Designing a minibinder against pseudouridine synthase E

A surface built largely from loops poses a mixed chemical problem. Its charged side chains and exposed backbone groups are already well served by water, and a binder must replace those interactions while covering the nonpolar patches between them. Here that surface belongs to ribosomal large subunit pseudouridine synthase E from Xanthomonas axonopodis pv. citri, and the binder has 65 residues. All structures and outcomes described are computed, not measured.

Target sequence: MLVLLNKPYGVLSQFSDRSQPPKRTLAEFGLPPDVYAAGRLDHDSEGLLVLTDDGALAHRLTDPRHKQPKTYWVQVEGAPQAEHLQALRDGVALNDGPTRPAQVRMLDPAPQLWPRDPPVRVRKTVPDAWLELQITEGRNRQVRRMTAAVGLPTLRLVRVAIGDWRLDALAPGQWRAEATTNARPSRSRR

Starting binder: DLDRFGNAAFKFLKESERLGKKATVENFEKWMKEEGYSEEDIKEFLKEYQEFVEEADDLMPFLIK

Backbone model:
Amino acid sequence: MLVLLNKPYGVLSQFSDRSQPPKRTLAEFGLPPDVYAAGRLDHDSEGLLVLTDDGALAHRLTDPRHKQPKTYWVQVEGAPQAEHLQALRDGVALNDGPTRPAQVRMLDPAPQLWPRDPPVRVRKTVPDAWLELQITEGRNRQVRRMTAAVGLPTLRLVRVAIGDWRLDALAPGQWRAEATTNARPSRSRR
Amino acid sequence: DLDRFGNAAFKFLKESERLGKKATVENFEKWMKEEGYSEEDIKEFLKEYQEFVEEADDLMPFLIK
Repeated sequence: MLVLLNKPYGVLSQFSDRSQPPKRTLAEFGLPPDVYAAGRLDHDSEGLLVLTDDGALAHRLTDPRHKQPKTYWVQVEGAPQAEHLQALRDGVALNDGPTRPAQVRMLDPAPQLWPRDPPVRVRKTVPDAWLELQITEGRNRQVRRMTAAVGLPTLRLVRVAIGDWRLDALAPGQWRAEATTNARPSRSRR
Repeated sequence: DLDRFGNAAFKFLKESERLGKKATVENFEKWMKEEGYSEEDIKEFLKEYQEFVEEADDLMPFLIK
């Protein structure tokens, strides 16, 4: 079984938490029994989290050698210019090495998303903008570090797709079971 | 066999969360020894698990760190 969840801001990508004060976890969303997150999102990120009860599938989804492309919508502070987008596409120097090539475009008009709770803090004297960023790696806080490296700090980060799996109409905290078969194109008759 | 690794790692991660234990490489090795995995499987699966942990942020099960 494969499950797609829209993880809200401020929720840990886990079912239990022993910290004090306790943090919000996946336990509040009524997910099917025995599913486990096949990956994670930072607690301060939102959007697509994939869960499964199949350990082999969970491994295939998270295997660093066979990583699916991940698509993010990122609200940045500043006014992105062509050179910023090109730097992100070409790869940026991070403390753990240069990033792989990425796909990047402006989202204009701004995407229609659910309101974040708590609301994003924006400075009235500084512009903001939305980018779509697709990467094939998943280093610690990578999108945030990439946008910061080009002078466009991240205000909000939403994962909208992993490979062909997309959020679509899922609202925050909603989930759906996904068919794991029939979407593959059949091979030609050879 | 990566499917056998995935099934082992997923079982370990679920059990670690249930028990409130950290899912470290060291604890995975101990767990596999207690579960009766062969020395060959333990060696292979530890290598796979170390790579898995090193990719730990957006794609890794929590509790590994």

Each variant is made from the best design so far, called the reference, and compared with it. Target residues are identified as such, and all others belong to the binder.

The first variant has aspartate in place of Leu2, tryptophan in place of Asp57 and tyrosine in place of Met60. These loop residues only graze the target, respectively at His59, at Gly138, and at Gly39 and Arg40. The combination has no clear effect on predicted binding and is not kept. The pose shifts, and Tyr60 lies against target Tyr36 while hydrogen bonding to the backbone of target Ala37 and Gly39. Trp57 finds no lasting partner.

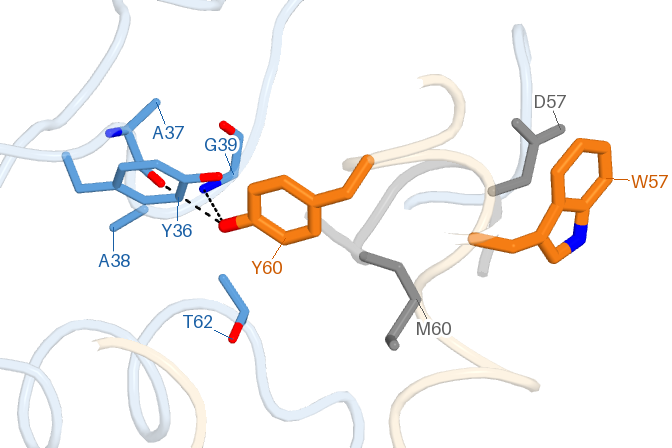
Tyrosine in place of Met60 and tryptophan in place of Asp57, with the old binder overlaid on the new pose, old side chains gray, new ones orange, and target residues including Tyr36 and Gly39 blue. In every panel, a dashed line is a polar contact in that particular model; only those that persist from model to model count as bonds in the text.

Next come tryptophan in place of Asp3, aspartate in place of Phe10 and tyrosine in place of Leu59. Asp3 pairs with target Arg60, Phe10 in the first helix covers target Tyr36, Gly55 and Ala58, and Leu59 rests on target Lys70. The complex is predicted to form less readily. No reliable pose emerges. Putting a charge on a nonpolar patch is a plausible cause, but the mutations cannot be separated.

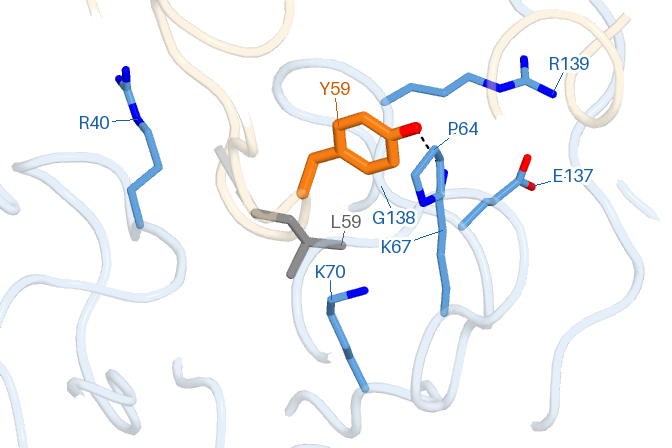
Tyrosine in place of Leu59, with target Arg40, Lys70 and Gly138.

Another variant puts histidine in place of Phe5, which leans on target His59, and asparagine in place of Asp58, which hydrogen bonds to target Tyr72 near the like charge of target Asp42. The predicted result is a loss. Although the mutation at 58 should ease repulsion, the binder's placement becomes uncertain, leaving no contacts to explain the result.

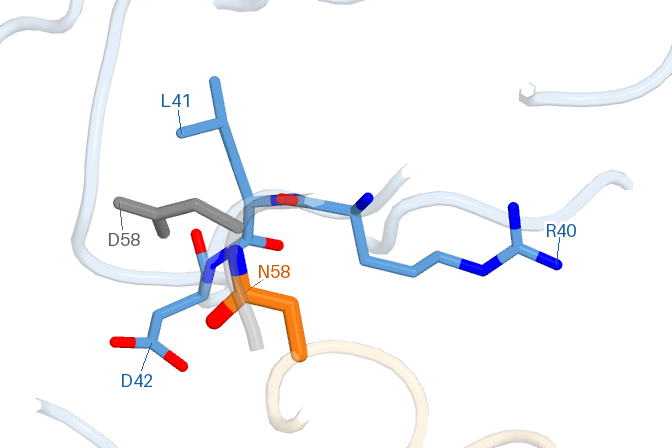
Asparagine in place of Asp58, with target Arg40, Leu41 and Asp42 and the old binder overlaid.

Tryptophan in place of both Lys14 and Glu17 accompanies tyrosine in place of Ala56. Lys14 and Glu17 meet target Tyr36 from the first helix, Glu17 also bonds to the backbone of target Phe15 and Ser16, and Ala56 has no regular partner. Carrying these mutations, the binder is expected to bind worse than the reference. Its pose is unresolved, perhaps because the large rings cannot all be accommodated.

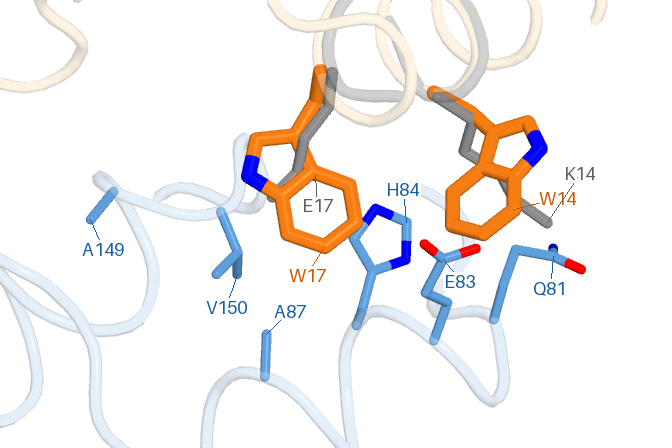
Tryptophan in place of Lys14 and Glu17, with target Gln81, Glu83 and His84 and the old binder overlaid.

Leucine in place of Glu17 is tried with phenylalanine in place of Asp57 and glutamine in place of Asp58. These acids lie by target Phe15, Gly138 and Tyr72, respectively. The set weakens predicted binding. There is no dependable pose, though leucine's inability to make the side-chain hydrogen bonds of Glu17 may contribute.

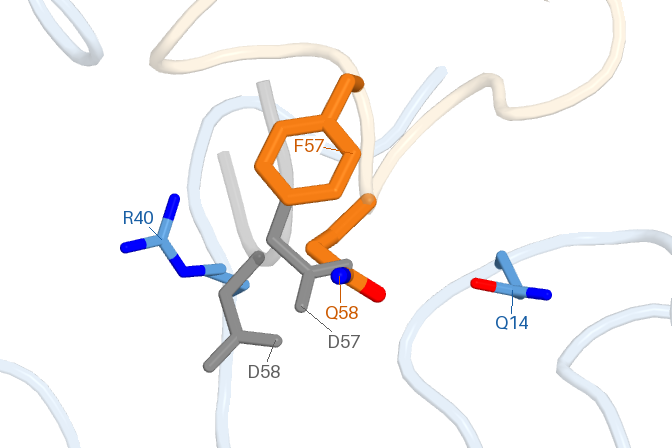
Phenylalanine in place of Asp57 and glutamine in place of Asp58, with target Gln14 and Arg40 and the old binder overlaid.

The next variant has glutamate in place of both Asp3 and Gln50, and histidine in place of Glu55. Asp3 touches target Ala56 and Arg60. In the third helix, Gln50 is free of the target and Glu55 rests on target Pro64. The modelled complex forms about as readily, so the starting design remains the reference. Glu3 loses the salt bridge to target Arg60, while His55 preserves the proline contact.

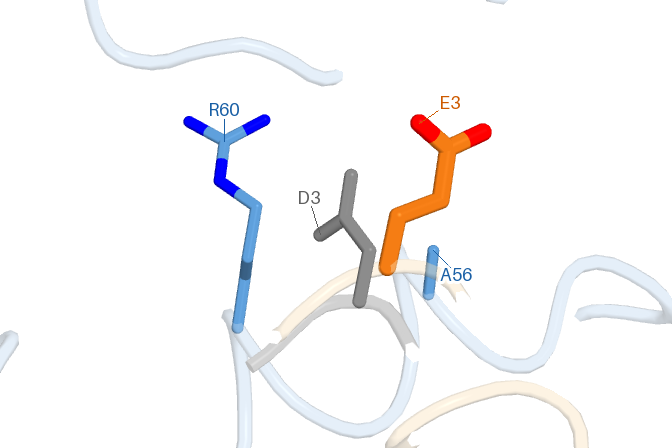
Glutamate in place of Asp3, with target Ala56 and Arg60.

Two loop mutations follow: methionine in place of Gly20, which brushes target Arg18, and aspartate in place of Leu59, which touches target Lys70 and shares a backbone hydrogen bond with target Gly39. The prediction is a gain, and both are carried forward. Met20 settles against target Arg18. Asp59 forms a salt bridge with target Lys70, and its backbone now bonds to those of target Arg40 and Gly138. An acid plausibly suits these basic surroundings, though either mutation could supply the gain.

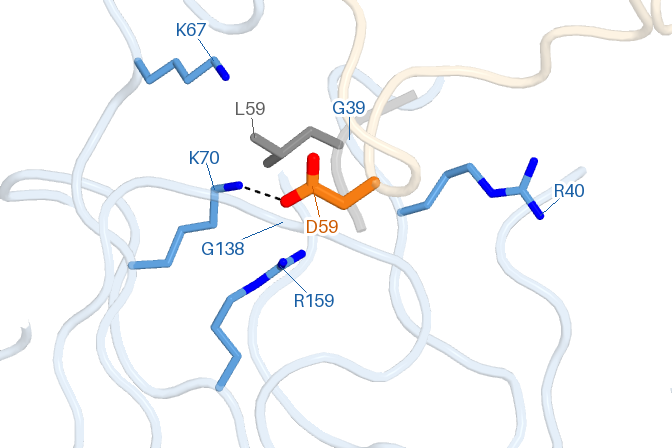
Aspartate in place of Leu59, with target Arg40, Lys67, Lys70 and Gly138.

Glutamate in place of Asp3, the neighbour of target Ala56 and Arg60, is now tested alone. The variant is predicted to bind like the reference and is set aside. Glu3 keeps the alanine contact and again loses the salt bridge, suggesting that this ion pair contributes little.

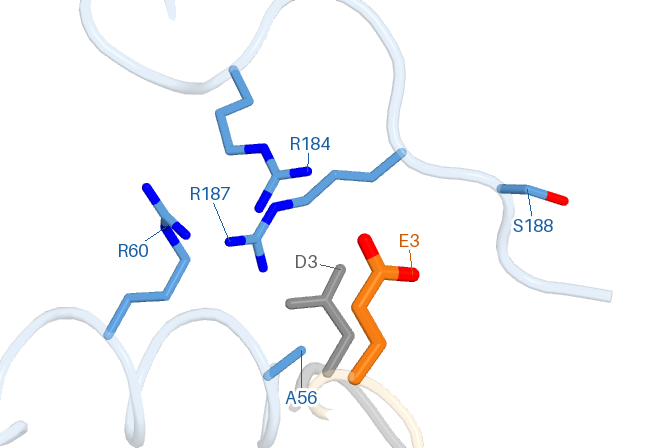
Glutamate in place of Asp3, with target Ala56, Arg60 and Arg184.

Tryptophan in place of Glu55, beside target Pro64, is paired with tyrosine in place of Asp58, which now engages target Gly138, Arg139 and Asn140. The pair leaves computed binding about the same and is not retained. In a shifted pose, Trp55 also reaches target Arg65 and Tyr58 hydrogen bonds to target Asp42. Losses elsewhere, including the salt bridge from Glu48 to target Arg65, may offset these additions.

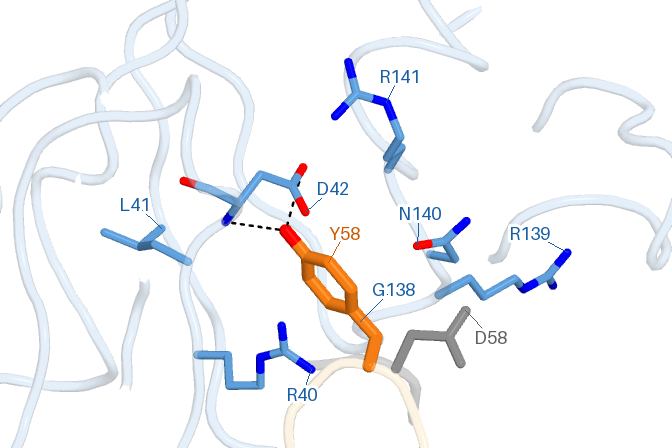
Tyrosine in place of Asp58, with target Asp42, Arg139 and Asn140.

Alanine in place of Glu17 shortens a side chain that touches target Gln14 and bonds to the backbone of target Phe15. By prediction, the complex probably forms less readily. Ala17 holds no contact, the pose moves, and Phe10 and Glu55 leave target Tyr36 and Pro64, respectively. Glu17 may therefore help position the whole binder.

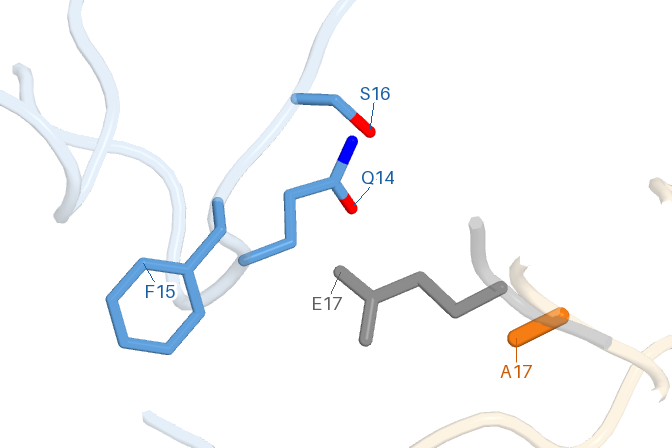
Alanine in place of Glu17, with target Gln14, Phe15 and Ser16.

Histidine in place of Glu55, which rests on target Pro64, returns as a single mutation. The computed result is a slight gain, and His55 joins the reference. It only skims the proline, so its own contacts do not explain the benefit. Farther away, Leu19 gains a backbone hydrogen bond to target Arg18 and Met20 reaches target Asp17, while Asp3 loses its salt bridge.

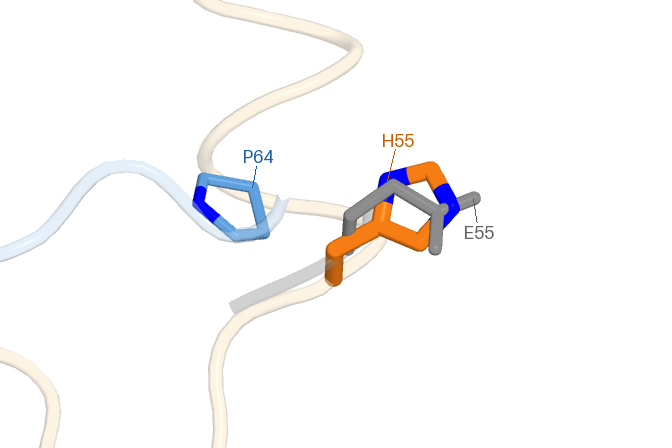
Histidine in place of Glu55, with target Pro64.

Alanine in place of Leu63 trims a loop residue with no stable target contact. Carrying it, the binder is expected to bind like the reference, which stays unchanged. Ala63 has no partner either, which probably explains the tolerance despite some exchange of contacts elsewhere.

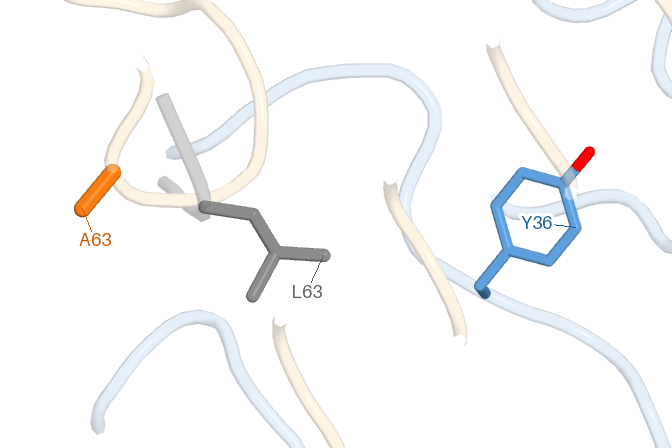
Alanine in place of Leu63, with target Tyr36.

Alanine in place of Leu63 is then combined with leucine in place of Phe10 and lysine in place of Leu19. Phe10 now spans target Tyr36, Gly55, Ala58, His59 and Thr62, and Leu19 has its backbone bond to target Arg18. The set has no appreciable effect on modelled binding and is not adopted. Leu10 sits against target Tyr36, Asp53 and Gly55, and Glu48 gains a hydrogen bond to target His59, but Lys19 loses touch with the target. Gains and losses may cancel.

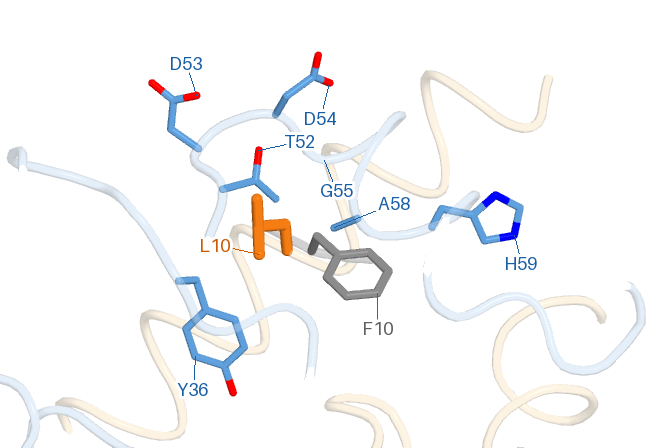
Leucine in place of Phe10, with target Tyr36, Asp53, Gly55 and Ala58.

Another variant has leucine in place of Asn7, threonine in place of Phe10 and tyrosine in place of Asp57. Asn7 and Asp57 hydrogen bond to the target backbone at Ala56 and Gly138, respectively, while Phe10 covers the patch beside target Tyr36. The complex is predicted to form far less readily. No trustworthy pose remains, possibly because several separate attachment points are disturbed together.

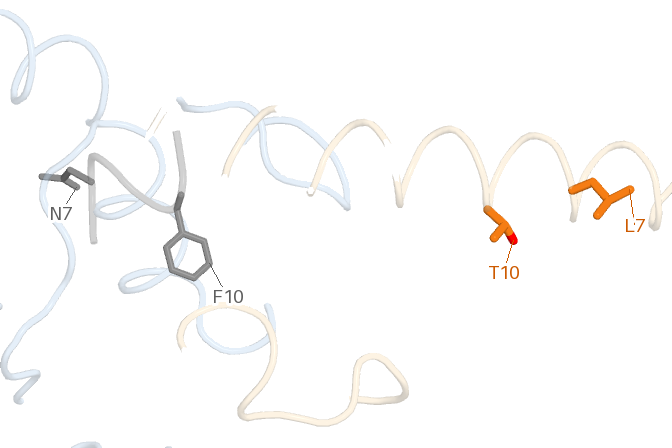
Leucine in place of Asn7 and threonine in place of Phe10, with the old binder overlaid.

Glutamate in place of Leu2 now accompanies leucine in place of Phe10 and alanine in place of Leu63. Of the old residues, only Phe10 has steady contacts, including target Tyr36, His59 and Thr62. The prediction is a large gain, and all three mutations enter the reference. Leu10 nestles among target Tyr36, Asp53, Asp54, Gly55 and Ala58, while Glu2 stays free and Ala63 grazes target Arg40. Glu48 gains contact with target His59, and Phe52 with target Asp63, so the smaller leucine may let the third helix approach. The earlier variant with Leu10 and Ala63 showed no gain, suggesting that Lys19 hurts there, Glu2 helps here, or both.

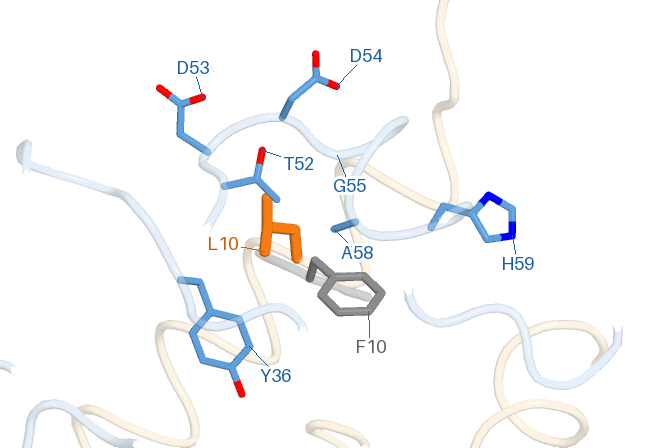
Leucine in place of Phe10, with target Tyr36, Asp53, Asp54 and His59.

Serine in place of Lys14 comes with asparagine in place of Phe52 and leucine in place of Asp57. Lys14 contacts target Asp34 and Tyr36, Phe52 covers target His59 and Thr62 through Pro64, and Asp57 forms a salt bridge with target Lys67. These mutations greatly weaken predicted binding. The binder cannot be placed with confidence. Removing aromatic packing and charged contacts together is a likely cause, with each mutation's share unknown.

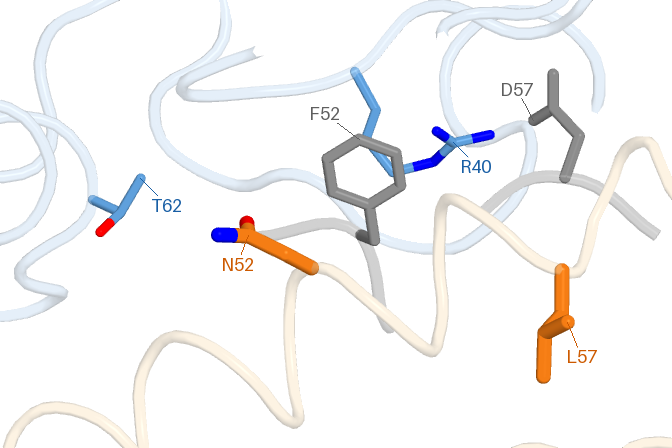
Asparagine in place of Phe52 and leucine in place of Asp57, with target Arg40 and Thr62 and the old binder overlaid.

Phenylalanine in place of Leu10 restores the original residue at the patch around target Tyr36 and Gly55. The complex is expected to form far less readily. The ring again reaches target His59 and Thr62, Glu48 loses its hydrogen bond to that histidine, and Leu13 and Glu17 come off target Tyr36. This single reversal shows that Leu10 matters to the prediction in this background, probably because a bulkier residue keeps other binder residues from seating well.

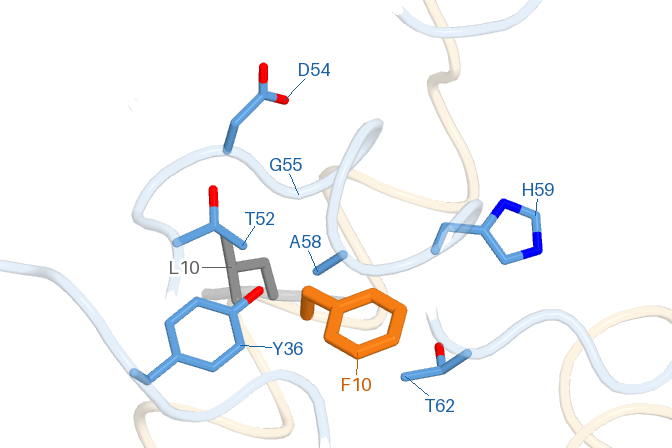
Phenylalanine in place of Leu10, with target Tyr36, His59 and Thr62.

Phenylalanine in place of Lys14 replaces a residue that lies along target Asp34 and Tyr36 and hydrogen bonds to the aspartate's backbone. Carrying it, the binder is predicted to bind far worse than the reference. Phe14 touches both residues but lacks the hydrogen bond, and the distant Glu48 loses its contacts with target His59 and Arg65. New contacts with target Phe15 and Ser16 apparently do not compensate, so lysine may help orient the binder.

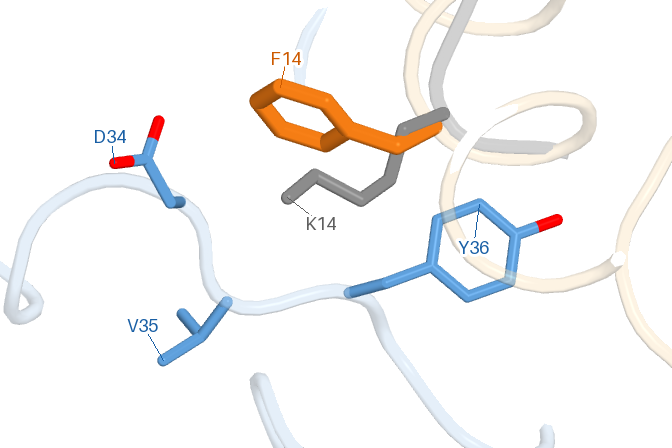
Phenylalanine in place of Lys14, with target Asp34, Val35 and Tyr36.

The best design overall differs from the start by Glu2, Leu10, Met20, His55, Asp59 and Ala63. It is predicted to bind far better than the starting binder, with moderate confidence in the modelled interface.

Final binder: DEDRFGNAALKFLKESERLMKKATVENFEKWMKEEGYSEEDIKEFLKEYQEFVEHADDDMPFAIK

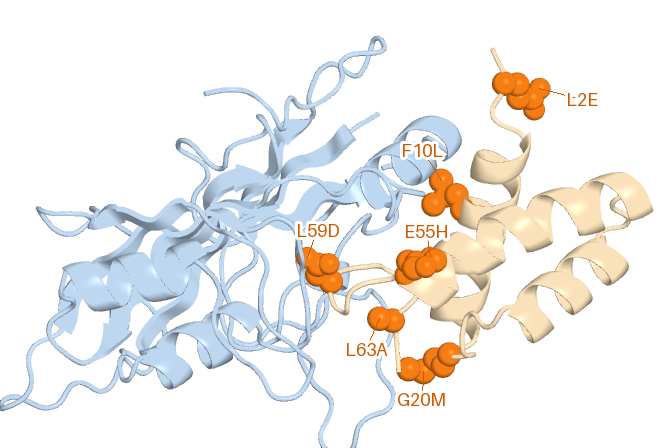
The whole final complex, with the target pale blue, the binder pale orange and side chains that differ from the start as orange spheres.

Against this target, the predictions favor a first helix fitted closely around target Tyr36. The clearest preferences are leucine over phenylalanine at position 10, at least alongside Glu2 and Ala63, and lysine over phenylalanine at 14. Leu13 adds nonpolar packing, and position 17 probably needs a side chain like glutamate that can hydrogen bond to the target backbone. In the third helix, the favored design has aromatic Phe52 over target His59 and Pro64, and acidic Glu48 between target His59 and Arg65, though neither is tested alone.

In the loops, the predictions favor Met20 together with Asp59. The latter completes a run of aspartates from 57 to 59 that pairs with target Lys67 and Lys70 and bonds to the backbone around target Gly138. Positions 3, 55 and 63 tolerate the single mutations tried. The predictions argue against replacing several contacting residues at once with unlike chemistry, including the combinations that put a polar residue at 10 or 52, and against adding aromatic bulk simply to make more contacts.